Scientist: An exposed tryptophan stands out among the aromatic side chains at this site on a Cellvibrionales cold-shock protein, and a nanobody is designed to cover it.

The target is: MNLSNVSFSLPRRRKAAEGREIGTVKWFSGSKGFGFITRDNGEEIFVHFRSMQKDSKRLGPGLDVEYAIVEGDKGPEAADVVVV

The starting nanobody, numbered sequentially along its chain, is: QVQLQESGGGLEQPGGSLRLSCATSGVTSNLLGLGWYRQAPGKQRELVATFGIDDEIYYADFVEGRFTISRDNAKNTVYLQMNGLRPEDTAVYYCHALLLRIDVWGTSDYWGQGTQVTVSS

In silico complex, binder last:
Amino acid sequence: MNLSNVSFSLPRRRKAAEGREIGTVKWFSGSKGFGFITRDNGEEIFVHFRSMQKDSKRLGPGLDVEYAIVEGDKGPEAADVVVV
Amino acid sequence: QVQLQESGGGLEQPGGSLRLSCATSGVTSNLLGLGWYRQAPGKQRELVATFGIDDEIYYADFVEGRFTISRDNAKNTVYLQMNGLRPEDTAVYYCHALLLRIDVWGTSDYWGQGTQVTVSS
Repeated sequence: MNLSNVSFSLPRRRKAAEGREIGTVKWFSGSKGFGFITRDNGEEIFVHFRSMQKDSKRLGPGLDVEYAIVEGDKGPEAADVVVV
Repeated sequence: QVQLQESGGGLEQPGGSLRLSCATSGVTSNLLGLGWYRQAPGKQRELVATFGIDDEIYYADFVEGRFTISRDNAKNTVYLQMNGLRPEDTAVYYCHALLLRIDVWGTSDYWGQGTQVTVSS
């Protein structure tokens, strides 16, 4: 569901596709090949460079992304990351 | 243990300048970022400018070349030079340090107390 084109009397959350979440890049390093995304609940989730779409080498703080969650060695990780 | 102390805020007119300073202590080698955020009334805290690792610098789009982040490692101080100030730059400005956690994937945020910048309309 898209964000409404009408005015907001109350904030509306952006909806992700089923099984996915929308979050905001907290930190990312292209040279180190990983980063962190802040989830809507305030938790952080790890993202590896290989989990991003082509041409996402320069993710910066503040960019909104959509992703799936998979289990990694140290807990959940973002997969199939798309800038939105 | 990490301590951040901002100074240099104040009241300015549109087009004016201010230089913010942040004295740092207790910052360790796992530093991922050191820089500035701001929060205007009724809005979420947002990135202004930050040093990353490997001498990377990030500026928010709204900065539009008007602000410059710098640091003096001998004084353990990071600065934000703010030029071309506009009324929409009115906010509390916070120094921020981001450190990598080792035990689990995650980061730790450290914030100063903030310094008010007010640009008259």

Colleague: That tryptophan is the target's W27, which meets the binder's L32, I53 and L98. The binder's CDR3 covers target F36 and F46 and reaches K26 and E44. All structures and gains or losses in binding here are computed, not measured.

Scientist: What does Y58W+T107R do to the starting parent?

Colleague: It is predicted to bind far more weakly. In CDR2, binder Y58 hydrogen-bonds to the target's F28 backbone and rests on P61. In CDR3, T107 hydrogen-bonds to target K26 and E44 and lies against F36. Both replacements are bulkier, but the variant has no reliable pose to show which does the harm.

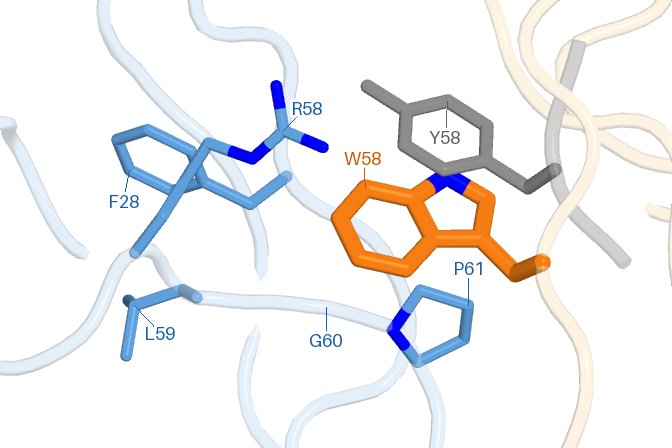
Y58W near target F28 and P61, with the old side chain gray, the new one orange and target residues blue. In every panel, a dashed line is a polar contact in that particular model; the discussion ignores those that don't recur across predictions.

Scientist: And Y58Q+T107V?

Colleague: Predicted affinity is lower, and the pose is uncertain. Valine keeps threonine's shape without its hydroxyl, while glutamine gives up the ring against target P61. Either loss could matter.

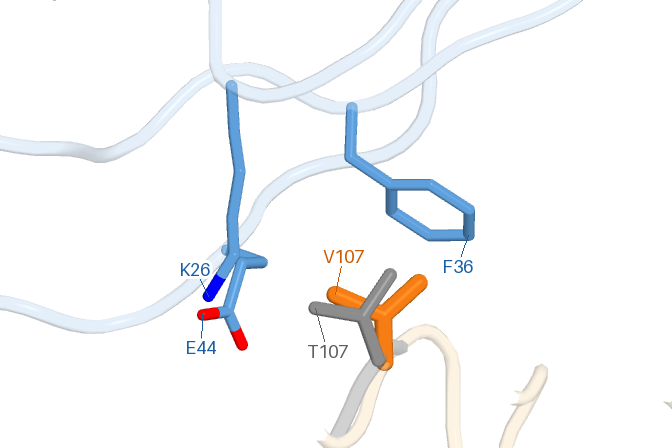
T107V beside target K26, F36 and E44.

Scientist: What about L100N+G106F, both in CDR3?

Colleague: The modelled interaction gets weaker. Binder L100 lies against target F36, while G106 only grazes F36 and E44. Asparagine may be too polar, or phenylalanine too large, but no dependable structure settles it.

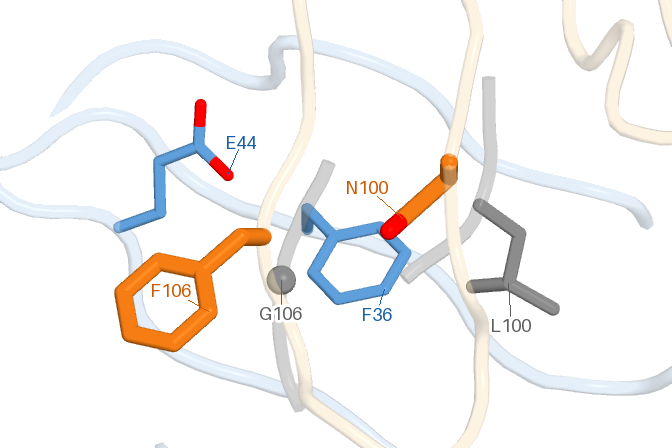
L100N+G106F near target F36 and E44.

Scientist: How does Y58F fare?

Colleague: Predicted affinity is about the same. The ring still rests on target P61, so the lost hydrogen bond to the F28 backbone seems dispensable. The parent stays.

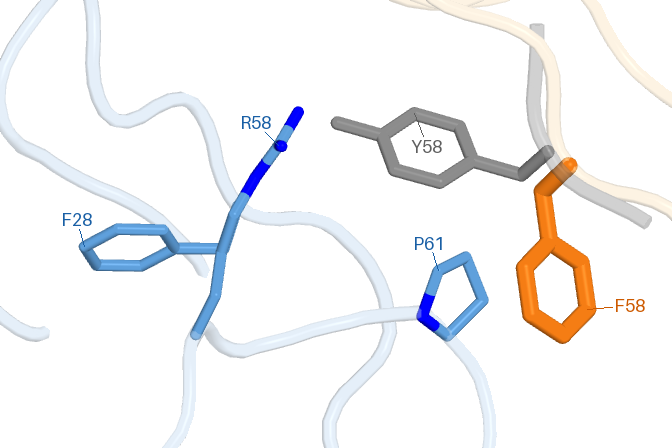
Y58F with target F28, R58 and P61.

Scientist: And G106R?

Colleague: Binding is predicted to hold steady. Arginine lies along target E44, where glycine hardly reaches, and binder D109 no longer sits near that like-charged residue. Both sound helpful, yet no gain follows, and the mutation is not kept.

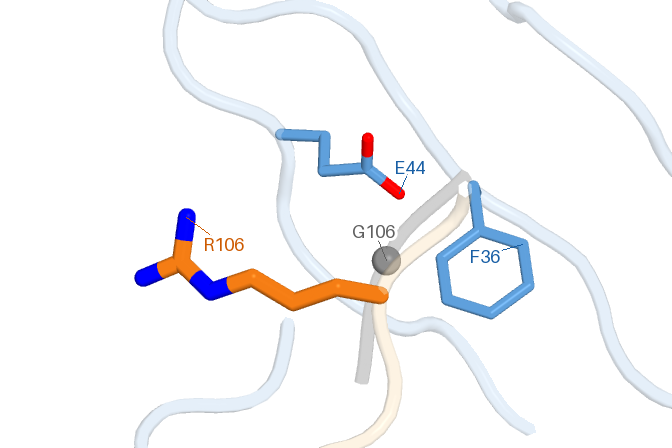
G106R next to target F36 and E44.

Scientist: What happens with T107L?

Colleague: It is predicted to destabilize the complex. The pose is unresolved, but leucine cannot make threonine's side-chain hydrogen bonds to target K26 and E44. A small polar group probably suits this charged spot, which could also explain the earlier variants with valine and arginine.

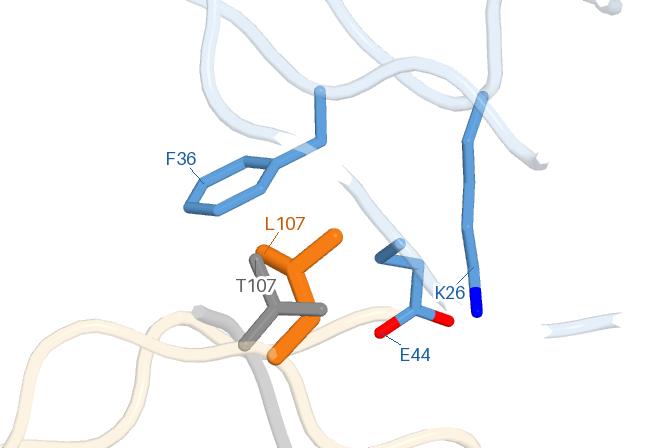
T107L among target K26, F36 and E44.

Scientist: And L32Y, in CDR1?

Colleague: Predicted affinity decreases. Binder L32 nestles against target W27 and hydrogen-bonds to it through the backbone. A rigid ring may disturb that fit, though no trustworthy pose confirms it.

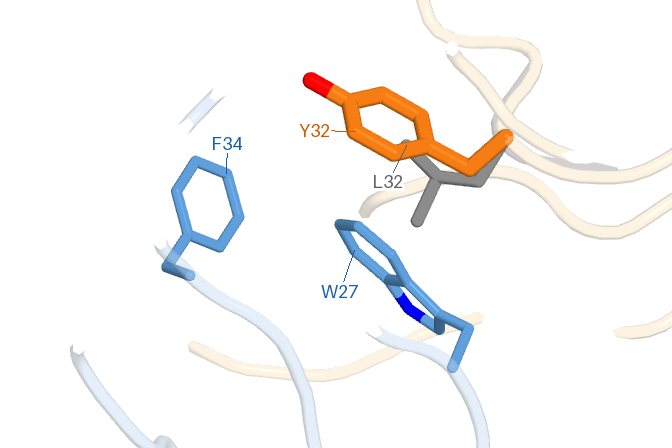
L32Y near target W27 and F34.

Scientist: What about Y58S+T107I?

Colleague: The modelled interaction gets much weaker, with no clear placement of the binder. Serine removes the ring against target P61, and isoleucine removes the hydroxyl serving K26 and E44. Their effects cannot be separated here.

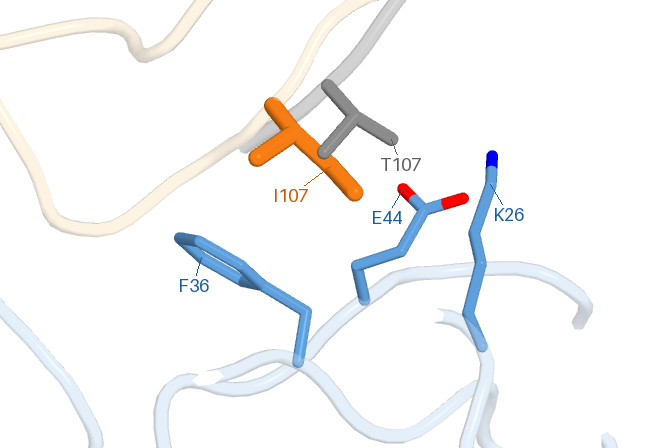
T107I with target K26, F36 and E44.

Scientist: What does G52N do in CDR2?

Colleague: This variant is predicted to bind more tightly and becomes the parent. Glycine has no lasting contact, whereas asparagine lies against target W27 and hydrogen-bonds to it and to the F28 backbone. A compact amide, able to donate and accept hydrogen bonds, apparently fills unused space. Binder Y58 now rests on target G60 and P61 without its own bond to F28.

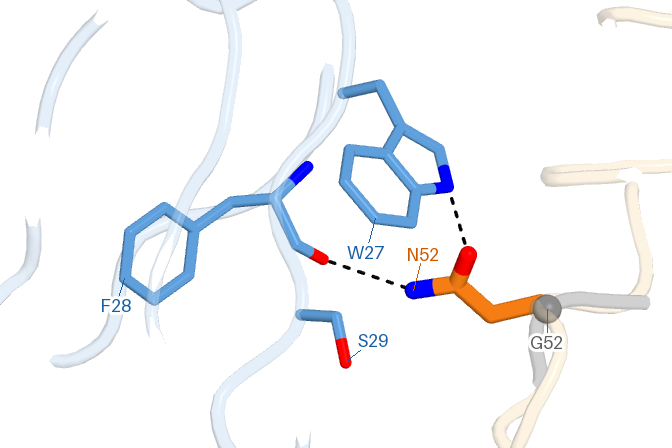
G52N beside target W27, F28 and S29.

Scientist: From that parent, how does I53Y+T107R fare?

Colleague: Predicted affinity is far lower, and no pose is dependable. Binder I53 touches target W27 and K32, where tyrosine might crowd. But T107's hydroxyl is gone again, so tyrosine cannot be singled out.

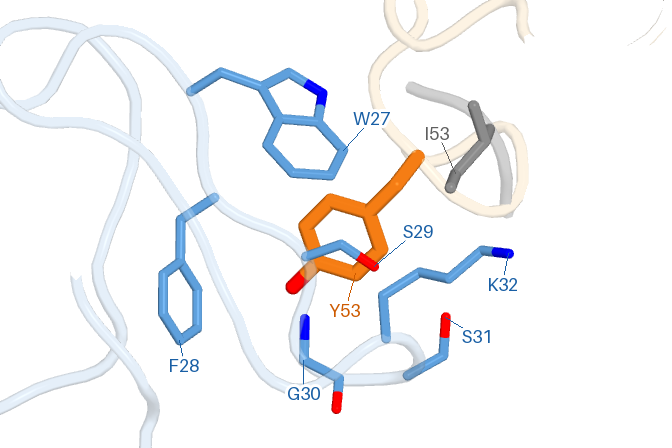
I53Y laid onto the parent's pose, near target W27, S29 and K32.

Scientist: And L32K+Y58E?

Colleague: The pair is predicted to destabilize the complex greatly. Charges replace the binder's leucine against target W27 and its ring against G60 and P61. Burying charge on such nonpolar surfaces is usually costly, although the variant's structure is too uncertain to tell.

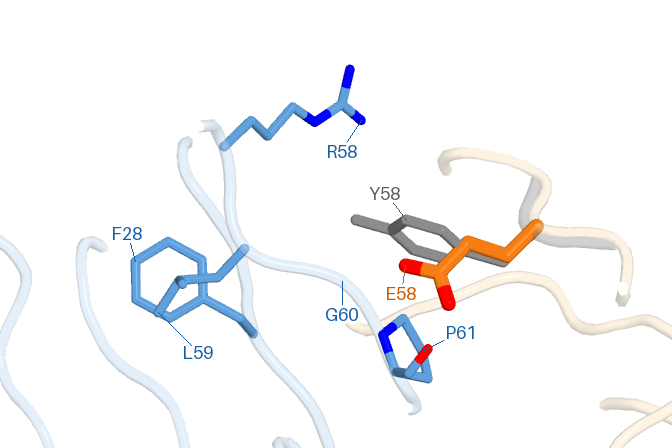
Y58E laid onto the parent's pose, near target F28, G60 and P61.

Scientist: What about I53L alone?

Colleague: The modelled interaction is essentially unchanged. Leucine covers target W27 and K32 as isoleucine does, so either branching pattern seems to serve. The parent keeps I53.

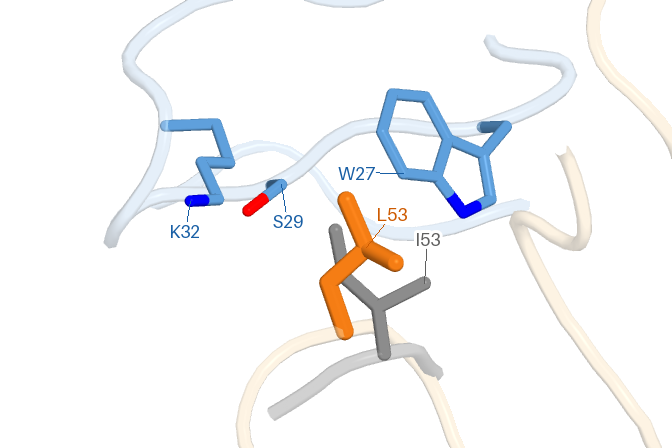
I53L with target W27, S29 and K32.

Scientist: And E56V+Y58S, in CDR2?

Colleague: Predicted affinity stays about level, and the parent stands. Binder E56 has a salt bridge to target R58, which valine only brushes, and serine leaves target G60 and P61. Neither contact looks essential with N52 present. That casts suspicion on T107I in Y58S+T107I, though the parent differs.

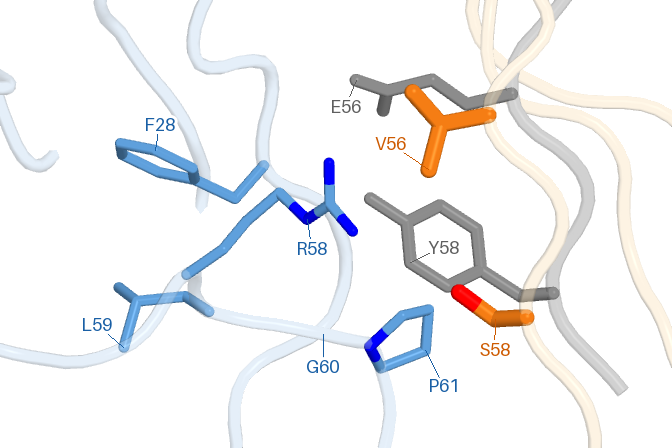
E56V+Y58S near target R58, G60 and P61.

Scientist: How about I53L+D54G?

Colleague: Binding is predicted to be much the same, so neither is kept. Leucine again meets target W27 and K32. Glycine drops binder D54's hydrogen bond to target S31, while binder L32 gains contact with F34. The lost bond may be minor, or offset.

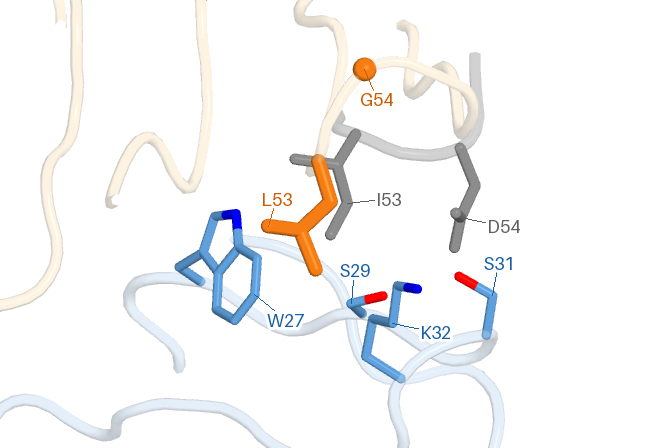
I53L+D54G near target W27, S31 and K32.

Scientist: What does E56Y+W105R do?

Colleague: Predicted affinity increases, making this the parent. Tyrosine gives up the salt bridge to target R58 and finds no stable partner. In CDR3, arginine loses tryptophan's contact with target F36, but still lies along F46 and K74 and adds a hydrogen bond to the K74 backbone. A long chain with a polar tip plausibly suits that spot, though neither mutation appears alone.

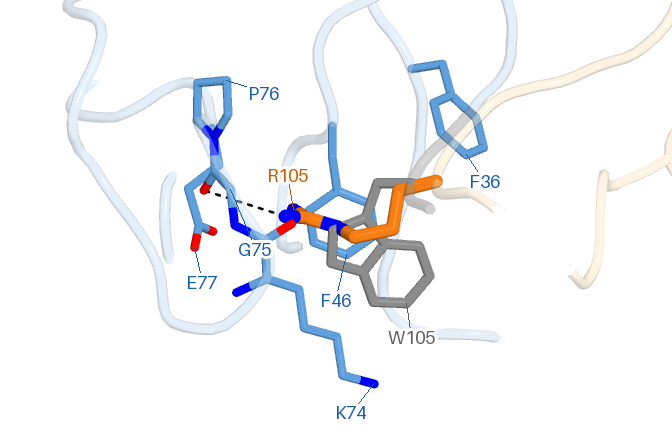
W105R among target F36, F46, K74 and E77.

Scientist: And D54L+R105S?

Colleague: It is predicted to bind more weakly. Leucine trades D54's hydrogen bonds to target S29 and S31 for contact with W27 and K32, while binder D55 takes over those bonds. Serine loses target F46 and K74 and only skims F36. That uncompensated loss is the likelier cause, though it is not isolated.

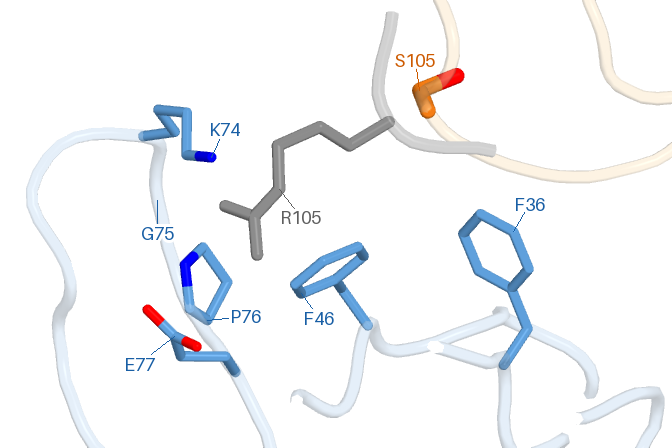
R105S with target F36, F46 and K74.

Scientist: What about G33A+G106M?

Colleague: The pair is predicted to stabilize the complex and is carried forward. In CDR1, alanine grazes target W27 just as glycine does, while methionine settles against target E44. Binder N52 regains its contact and hydrogen bond with W27, and D55 bonds to target S29 as D54 lets go of S31. Binder D109 is also no longer close to E44. Since G106R makes similar changes around E44 without a predicted gain, methionine cannot simply take the credit.

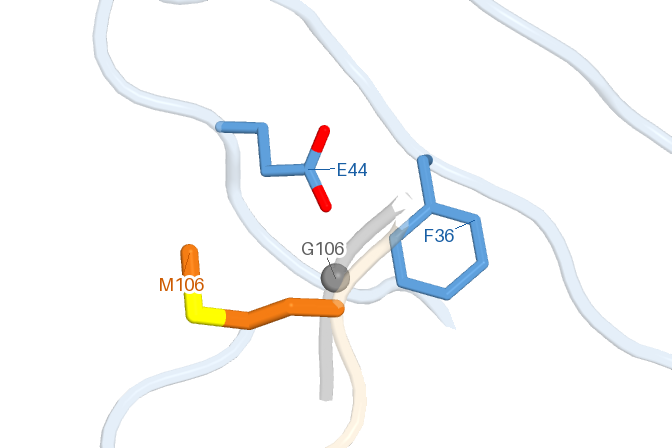
G106M beside target F36 and E44.

Scientist: Which design comes out best overall?

Colleague: That one, carrying G33A+G52N+E56Y+W105R+G106M. Its predicted affinity is far higher than the starting design's, with moderate confidence in the interface. In this model, binder Y56 also hydrogen-bonds to the target's L59 backbone, and R105 forms a salt bridge with target E77.

Its sequence is: QVQLQESGGGLEQPGGSLRLSCATSGVTSNLLALGWYRQAPGKQRELVATFNIDDYIYYADFVEGRFTISRDNAKNTVYLQMNGLRPEDTAVYYCHALLLRIDVRMTSDYWGQGTQVTVSS

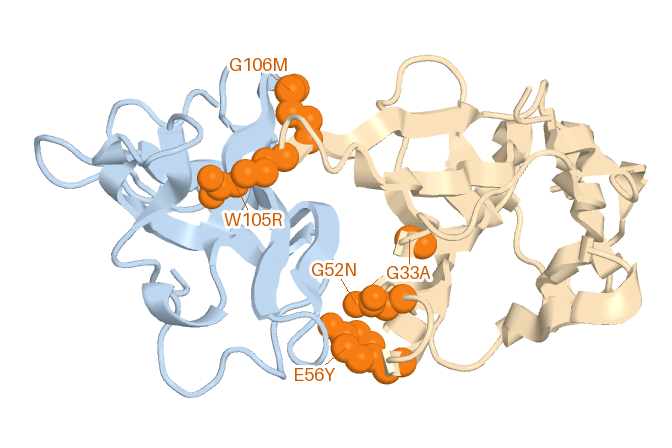
The whole final complex, with the target pale blue, the binder pale orange and side chains that differ from the start as orange spheres.

Scientist: So what does this target want from a binder?

Colleague: The predictions favor surrounding target W27 with aliphatic side chains, such as binder L32 and L98, plus an asparagine at 52 that hydrogen-bonds to W27 and the F28 backbone. Binder T107 supplies a small hydroxyl-bearing side chain for target K26 and E44, with D109 pairing with K26 and L100 covering F34 and F36. Arginine at binder 105 and methionine at 106 are favored as parts of paired mutations, offering long chains to target F46, K74 and E44. Binder positions 54, 56 and 58 look more forgiving, and 53 accepts leucine. Avoid replacing T107 with nonpolar or bulky residues, or L32 with tyrosine, and be wary of charge at 32 or a short side chain at 105.